# Redesigning a nanobody against a Desulfurococcaceae CRM domain protein

The target is a CRM domain-containing protein from Desulfurococcaceae, possibly just one domain of it, and the binder is a 115-residue nanobody.

Target sequence: MRKKERKVGEVLSEPARVRLGKNGINENVLNEIKRHLDEEKIIKVKVLKSLIKMGYEVNQVAEEVASALNAEIIDVRGHTFTLRSKPKRS

Starting nanobody: QVQLQESGGGLVQPGGSLRLSCAASGSTSIPALMGWYRQPPGKQREWVATIFKSGNPMYADSVKGRFAISRDNAKNTVYLQMNDLKPEDTAVYYCNAFVEMVSSWGQGTQVTVSS

Computed backbone of the complex, before any changes:
């Protein structure tokens, strides 16, 4: 089935698809987020209290993940951030 | 294609130290994320530490305070300083780099902590 781009309003009103916890930001979770961006173009991510207690701030995590995946941050609220895929450059 | 070369493994007594290195070649891009993972005997590979291009590190709870990850972006190299080593740190240590949306793995270097 062909993936359908989701509207920003739908994503912002739904629970986060990916949660970042005590296992940090590692190769597996970056690939998981990338898969959601490839399939749906928009992904909401939640930063769990366990990661915050390890000393990581939501805004900083959002910037690092967005940079790693060449994605755009379109929302940061509470302990969540939302990314949107950018067009591929050649 | 990115190629990763680990070095620095070996045999060390409990309480000792080792420094691992991993150089990434074959790409002009600075890796967005580099990291270390390990596979203890008879167990699955587990996350040890990662470090972003910015230099911001993250650590698994089991190594926090004993291990320090760092990177040199000019050399596309990541390091893992391992202090106060324990027998449970015995494992094959693998380097990973996330470059241009692609993950690459090294072949691993053995670390053995034994009296």

All structures and outcomes here come from computer prediction, with nothing measured at the bench. Residues are numbered sequentially along each chain, without an antibody numbering scheme.

The nanobody's framework residues Y37 and W47 rest against the target loop around N26. In CDR2, F52 and M58 flank target I25, while S54 and N56 hydrogen-bond to target E64. L33 in CDR1 and F98 and M101 in CDR3 cover a helical surface that includes target L30, K34 and L69.

## 1. S54P and N56D

This CDR2 pair is predicted to diminish binding sharply. Binder S54 and N56 both donate hydrogen bonds to target E64, and N56 also bonds to target Q60. The variant cannot be placed reliably, but proline has no donor and aspartate would bring negative charge toward a glutamate, so either could be responsible.

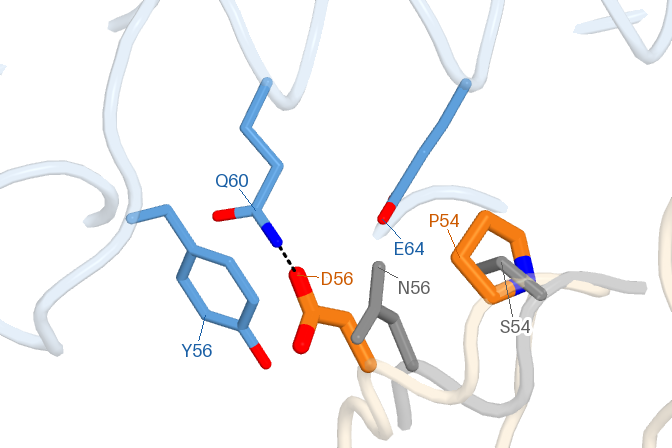
N56D and S54P near target Y56, Q60 and E64, with old side chains gray, new ones orange and target residues blue. The close-ups each come from a single predicted structure, whose polar contacts are dashed; a bond that most other predictions lack is treated as absent in the text.

## 2. F52Y, S54T and S103D

The variant is far inferior by the score. In CDR2, Y52 adds a hydrogen bond to the target's I25 backbone, and T54 keeps the bond to target E64. In CDR3, however, D103 replaces serine's bond to target E27 with a nearby like charge, and binder Y37 loses its hold on target N26 and E27. Repulsion is plausible, though it is not tested alone.

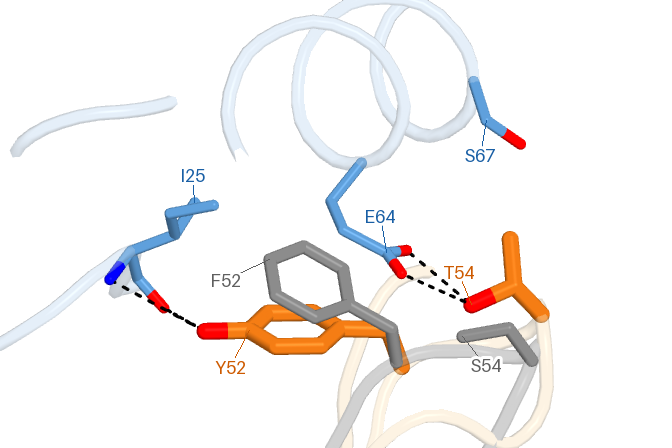
F52Y and S54T beside target I25, E64 and S67.

## 3. P57T, N96S and F98Y

Together these substitutions are predicted to boost binding. In CDR3, S96 hydrogen-bonds to target E27, where asparagine only made contact. Y98 keeps the ring against target L30 and L69, reaches E27 and adds a bond to N31. Binder Y37 gains a bond to E27 as S103 loses one, and CDR2 position 57 remains peripheral. The new polar contacts may explain the gain, and all three substitutions carry forward.

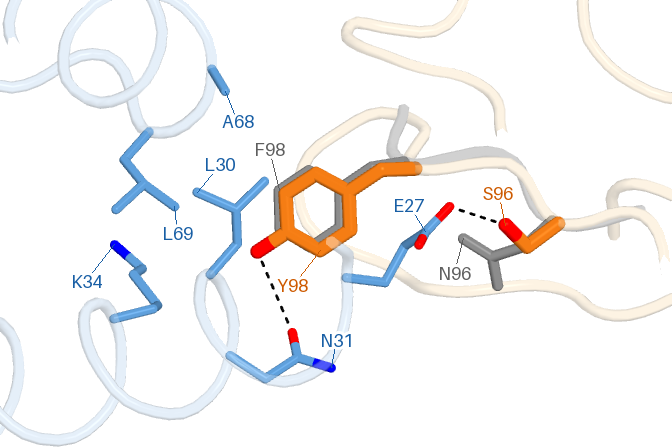
F98Y and N96S with target E27, L30, N31, K34, A68 and L69.

## 4. F52I and Y59P

Much weaker binding is predicted for this pair, with no dependable binding geometry. Binder F52 lies against target I25 and E64, and isoleucine may not fill the space of its flat ring. Binder Y59 uses its backbone to bond to target Y56, an arrangement proline could disrupt.

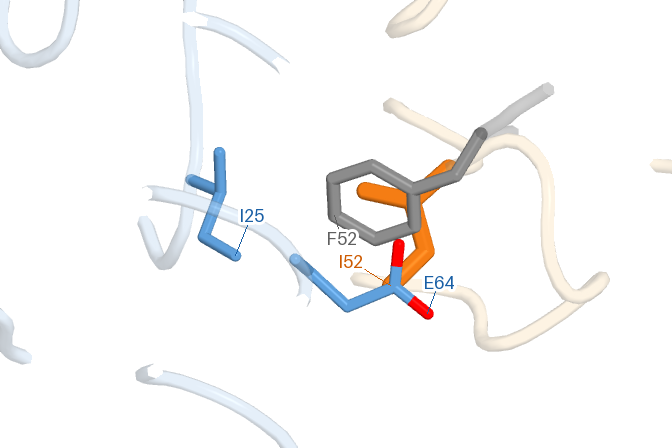
F52I next to target I25 and E64.

## 5. T50L and N56H

By the score, this CDR2 variant is greatly inferior to the best design so far. L50 touches target I25 but cannot make threonine's hydrogen bond to its backbone. H56 bonds to target Q60 in place of E64, and binder Y37 loses a bond to target E27. Leaving a backbone group unpaired may be costly, although the histidine could also contribute.

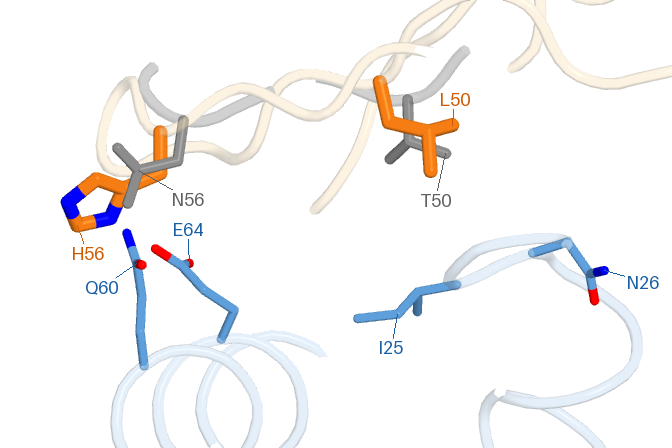
N56H and T50L with target I25, N26, Q60 and E64.

## 6. L33M and N56W

This variant is predicted to bind more tightly. In CDR1, M33 keeps leucine's contacts with target E27 and L30 and extends to I25 and N26. In CDR2, W56 gives up the hydrogen bond to target E64 and spreads across target Y56, Q60, V61 and E64. The extra buried surface probably outweighs the lost bond, and both substitutions are kept.

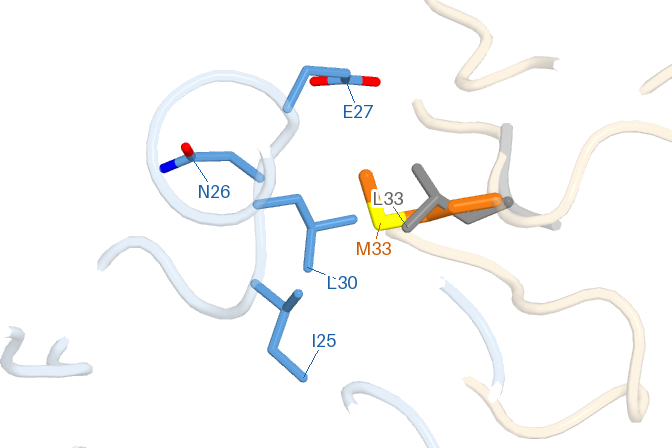
L33M alongside target I25, N26, E27 and L30.

## 7. S96A and A97G

These CDR3 substitutions are predicted to diminish binding. A96 lacks serine's hydroxyl and only grazes target E27, while position 97 goes from marginal contact to no consistent contact. Reduced engagement of E27 or a floppier loop could explain the result, and neither substitution is kept.

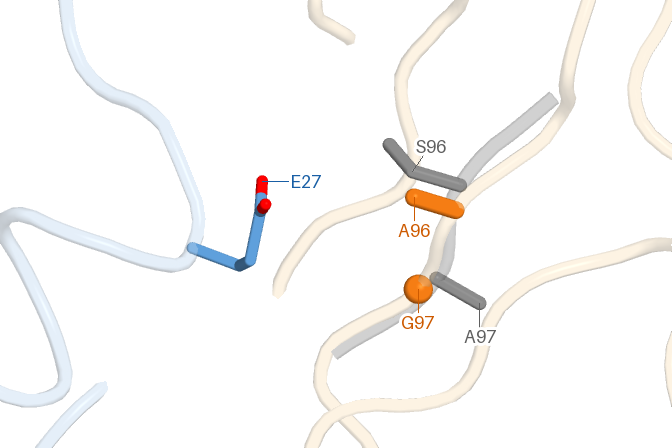
S96A and A97G near target E27.

## 8. S96N and M101P

The pair is superior by the score and gives the new best design so far. Restored N96 touches target E27 without serine's hydrogen bond. P101 gives up methionine's contact with target L69 and only brushes K34, but binder E100 now lies against K34 and binder F52 reaches target A68. Binder M33 withdraws from target I25, N26 and E27. Proline may favor a useful CDR3 shape, since the direct contacts do not explain the gain.

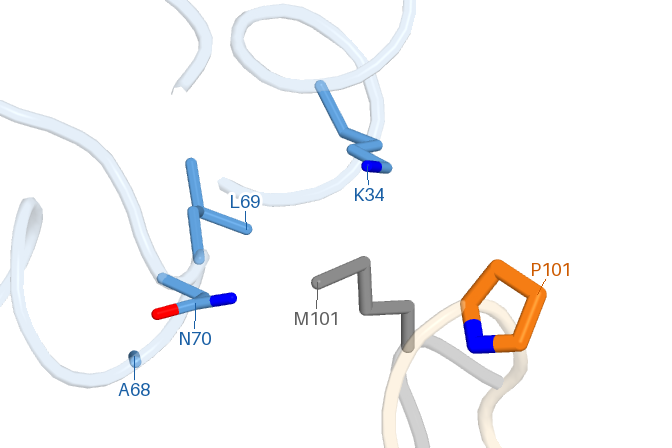
M101P with target K34, A68, L69 and N70.

## 9. F52H and S54F

A large loss of binding is predicted here, and the variant finds no convincing position on the target. Histidine is smaller and more polar than binder F52, which spans target I25, E64 and A68. Phenylalanine at binder position 54 adds bulk and cannot preserve serine's bond to target E64.

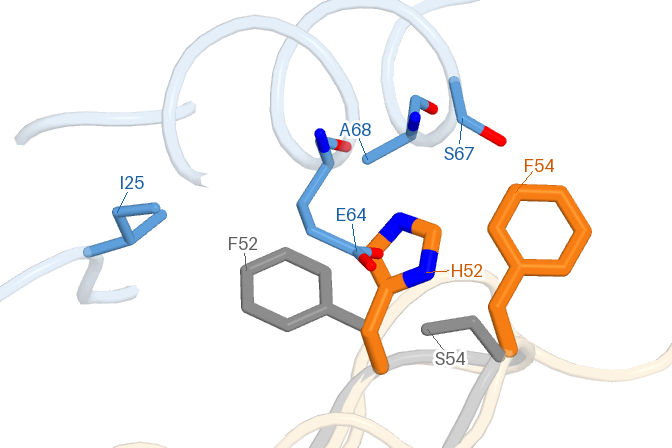
F52H and S54F, laid onto the earlier design's pose, with target I25, E64, S67 and A68.

## 10. Y98M and P101R

Predicted binding is essentially unchanged, so the best design so far stands. M98 keeps tyrosine's contact with target L30 but loses L69. R101 reaches much farther than proline, touching target K34 and L69, bonding to the L69 backbone and forming a salt bridge with target D38. Meanwhile, binder E100 loses its salt bridge to target K34, so the gains and losses may cancel.

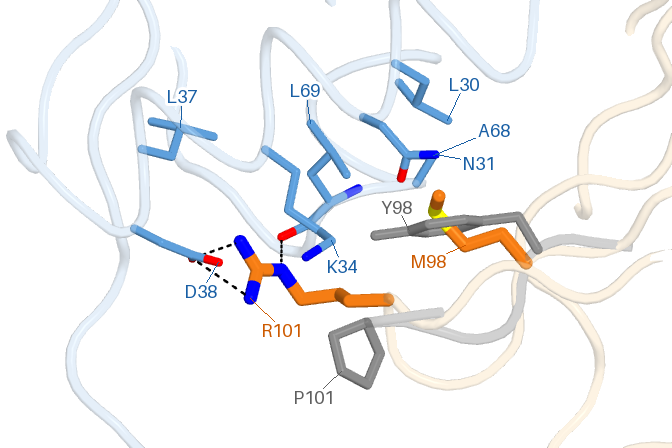
Y98M and P101R with target L30, N31, K34, L37, D38, A68 and L69.

## 11. S54V and M58G

This CDR2 variant is predicted to bind far more weakly, and its placement is uncertain. Valine removes the hydroxyl that bonds to target E64. Glycine removes the whole side chain that nestles among target G24, I25, L51 and Y56, probably leaving a hydrophobic hollow empty.

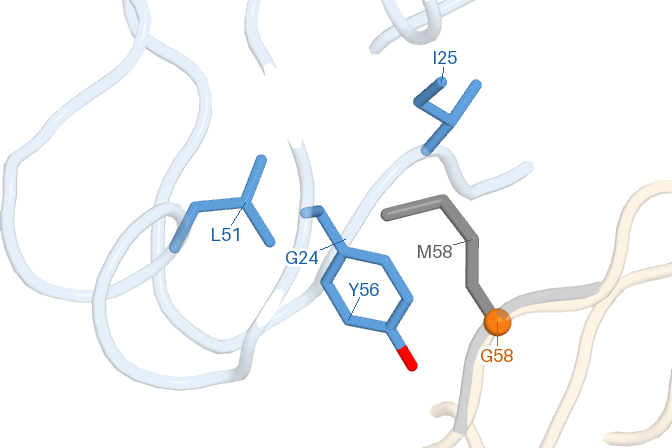
M58G, laid onto the earlier design's pose, with target G24, I25, L51 and Y56.

## 12. F52R and Y98S

These substitutions are far inferior by the score and yield no trustworthy complex. Both remove a binder aromatic ring, F52 from target I25, E64 and A68, and Y98 from target L30 and L69. Arginine could in principle pair with E64, but probably suits the neighboring nonpolar surface poorly.

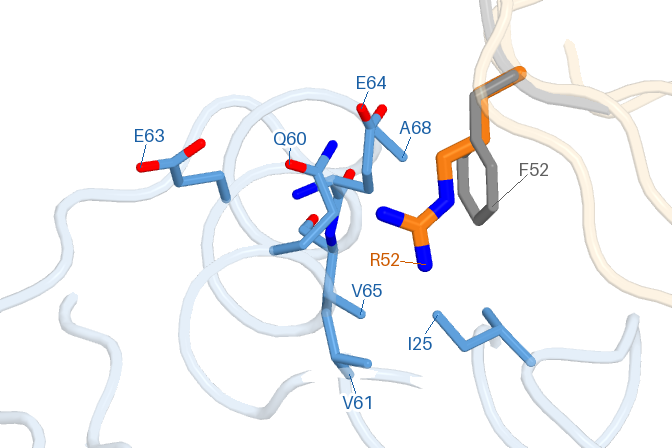
F52R, laid onto the earlier design's pose, with target I25, Q60, V61, E63, E64, V65 and A68.

## 13. I30T, W56L and Y98F

Weaker binding is predicted for this combination. Binder position 30 in CDR1 has no lasting target contact before or after. L56 keeps tryptophan's contacts with target Y56, Q60 and E64 but misses V61, while F98 still covers target L30 and L69 and adds A68. The backbone bond to target Y56 shifts from binder Y59 to T57. Reduced coverage at binder position 56 is one plausible cause.

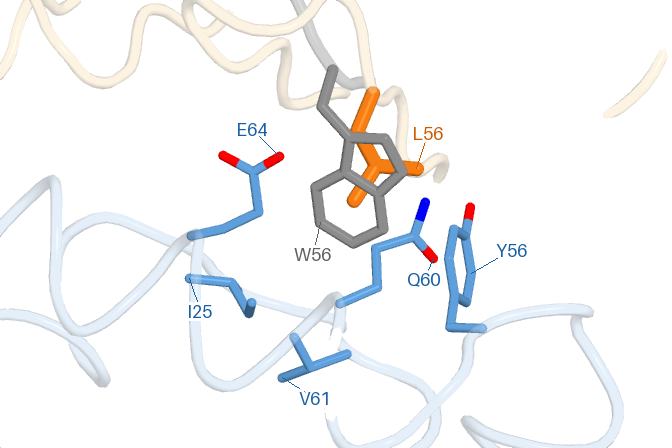
W56L with target I25, Y56, Q60, V61 and E64.

## 14. F52Y and T57N

The pair is predicted to diminish binding greatly. Y52 again bonds to the target's I25 backbone, but no longer reaches A68, and N57 is as peripheral as threonine. As in variant 2, binder Y37 loses target N26 and the E27 backbone. The repeat suggests that accommodating the extra hydroxyl disturbs the framework contacts, though F52Y is never tested alone.

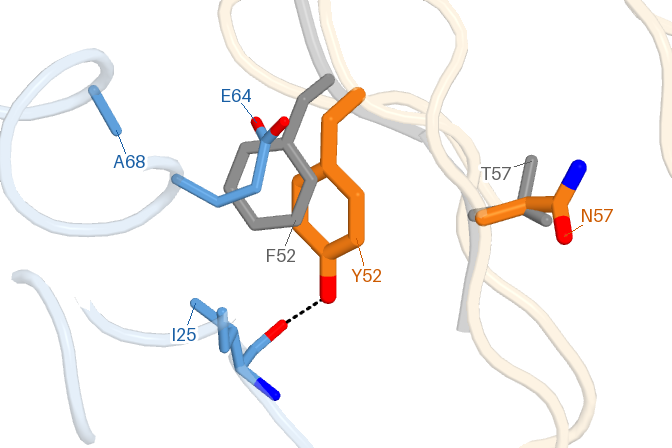
F52Y and T57N near target I25, E64 and A68.

## 15. M33L and W56N

Reversing the substitutions of variant 6 is inferior by the score. L33 touches target L30 just as methionine does. N56 regains its bond to target E64 but gives up tryptophan's broad coverage, and binder A32 and F52 lose target A68. Although binder Y98 bonds to target N31 again, the result suggests that the tryptophan's surface is worth more.

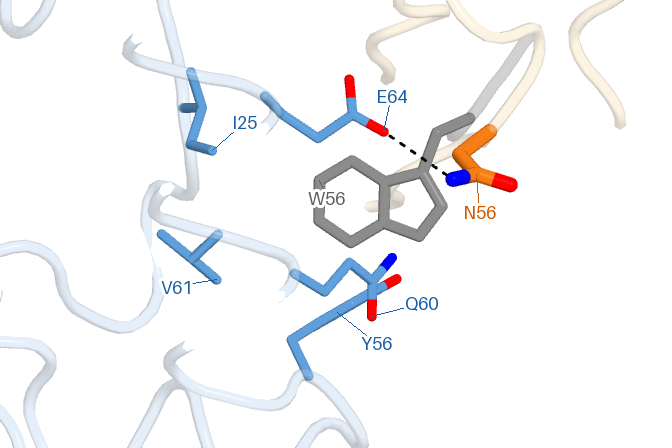
W56N with target I25, Y56, Q60, V61 and E64.

## 16. M58V and Y59V

This variant is predicted to bind much more weakly. V59 preserves the backbone bond to target Y56. V58 also touches target Y56, but loses methionine's contacts with G24, I25 and L51. A short, branched side chain seems unable to fill this hollow, even though it is hydrophobic.

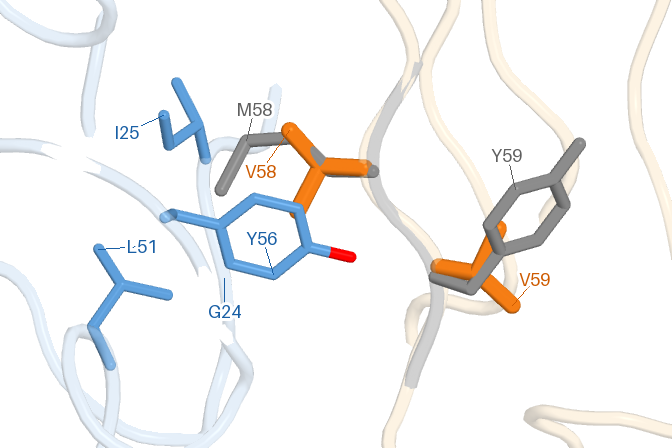
M58V and Y59V with target G24, I25, L51 and Y56.

## 17. F52L and S54T

The score places this variant far below the best design so far. T54 keeps serine's bond to target E64, but L52 touches only E64, losing target I25 and A68. Binder M33 picks up target I25, N26 and E27, apparently without compensating. The missing ring is a likely cause, although threonine's extra methyl may also matter.

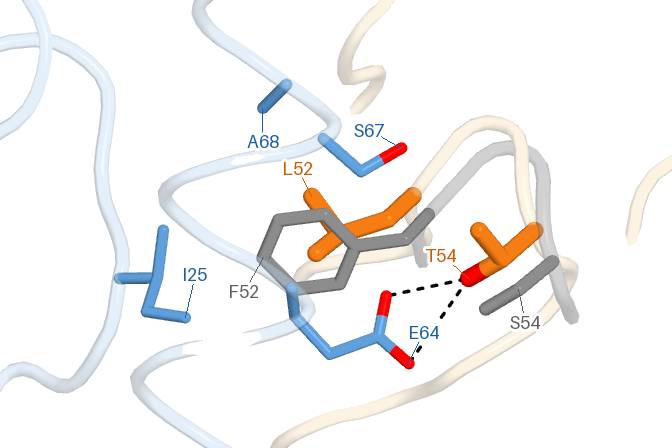
F52L and S54T with target I25, E64, S67 and A68.

## The resulting design

Variant 8 is the best overall. It is far superior to the start by the score, and its interface is predicted with confidence. It carries L33M, N56W, P57T, F98Y and M101P, with position 96 back to asparagine.

Final sequence: QVQLQESGGGLVQPGGSLRLSCAASGSTSIPAMMGWYRQPPGKQREWVATIFKSGWTMYADSVKGRFAISRDNAKNTVYLQMNDLKPEDTAVYYCNAYVEPVSSWGQGTQVTVSS

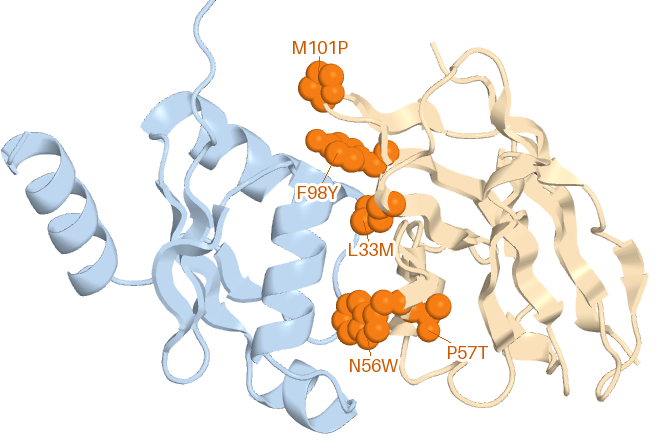
The final complex, with the target pale blue, the binder pale orange and side chains that differ from the start as orange spheres.

## What this target wants from a binder

Because substitutions came in groups, individual preferences remain inferences. The predictions most strongly favor a CDR2 with phenylalanine at 52 against target I25 and A68, and a long, flexible methionine at 58 reaching target L51. Tryptophan at binder position 56 suits the surface around target Y56 and V61. Small hydroxyl side chains are favored nearby, with T50 bonding to the target's I25 backbone and S54 to target E64.

Elsewhere, the predictions favor framework Y37 and W47 against the target's N26 loop, and neutral polar residues at binder 96 and 103 facing target E27. Target L30 takes nonpolar contact from binder M33 and Y98, with the tyrosine also covering L69. Proline or arginine can work at binder 101, depending on its neighbors, and the proline design pairs binder E100 with target K34.

The predictions argue against aspartate facing target E27 or E64, shortening binder M58, and replacing binder F52, even with tyrosine. An added hydrogen bond appears to offer little when the surrounding packing suffers.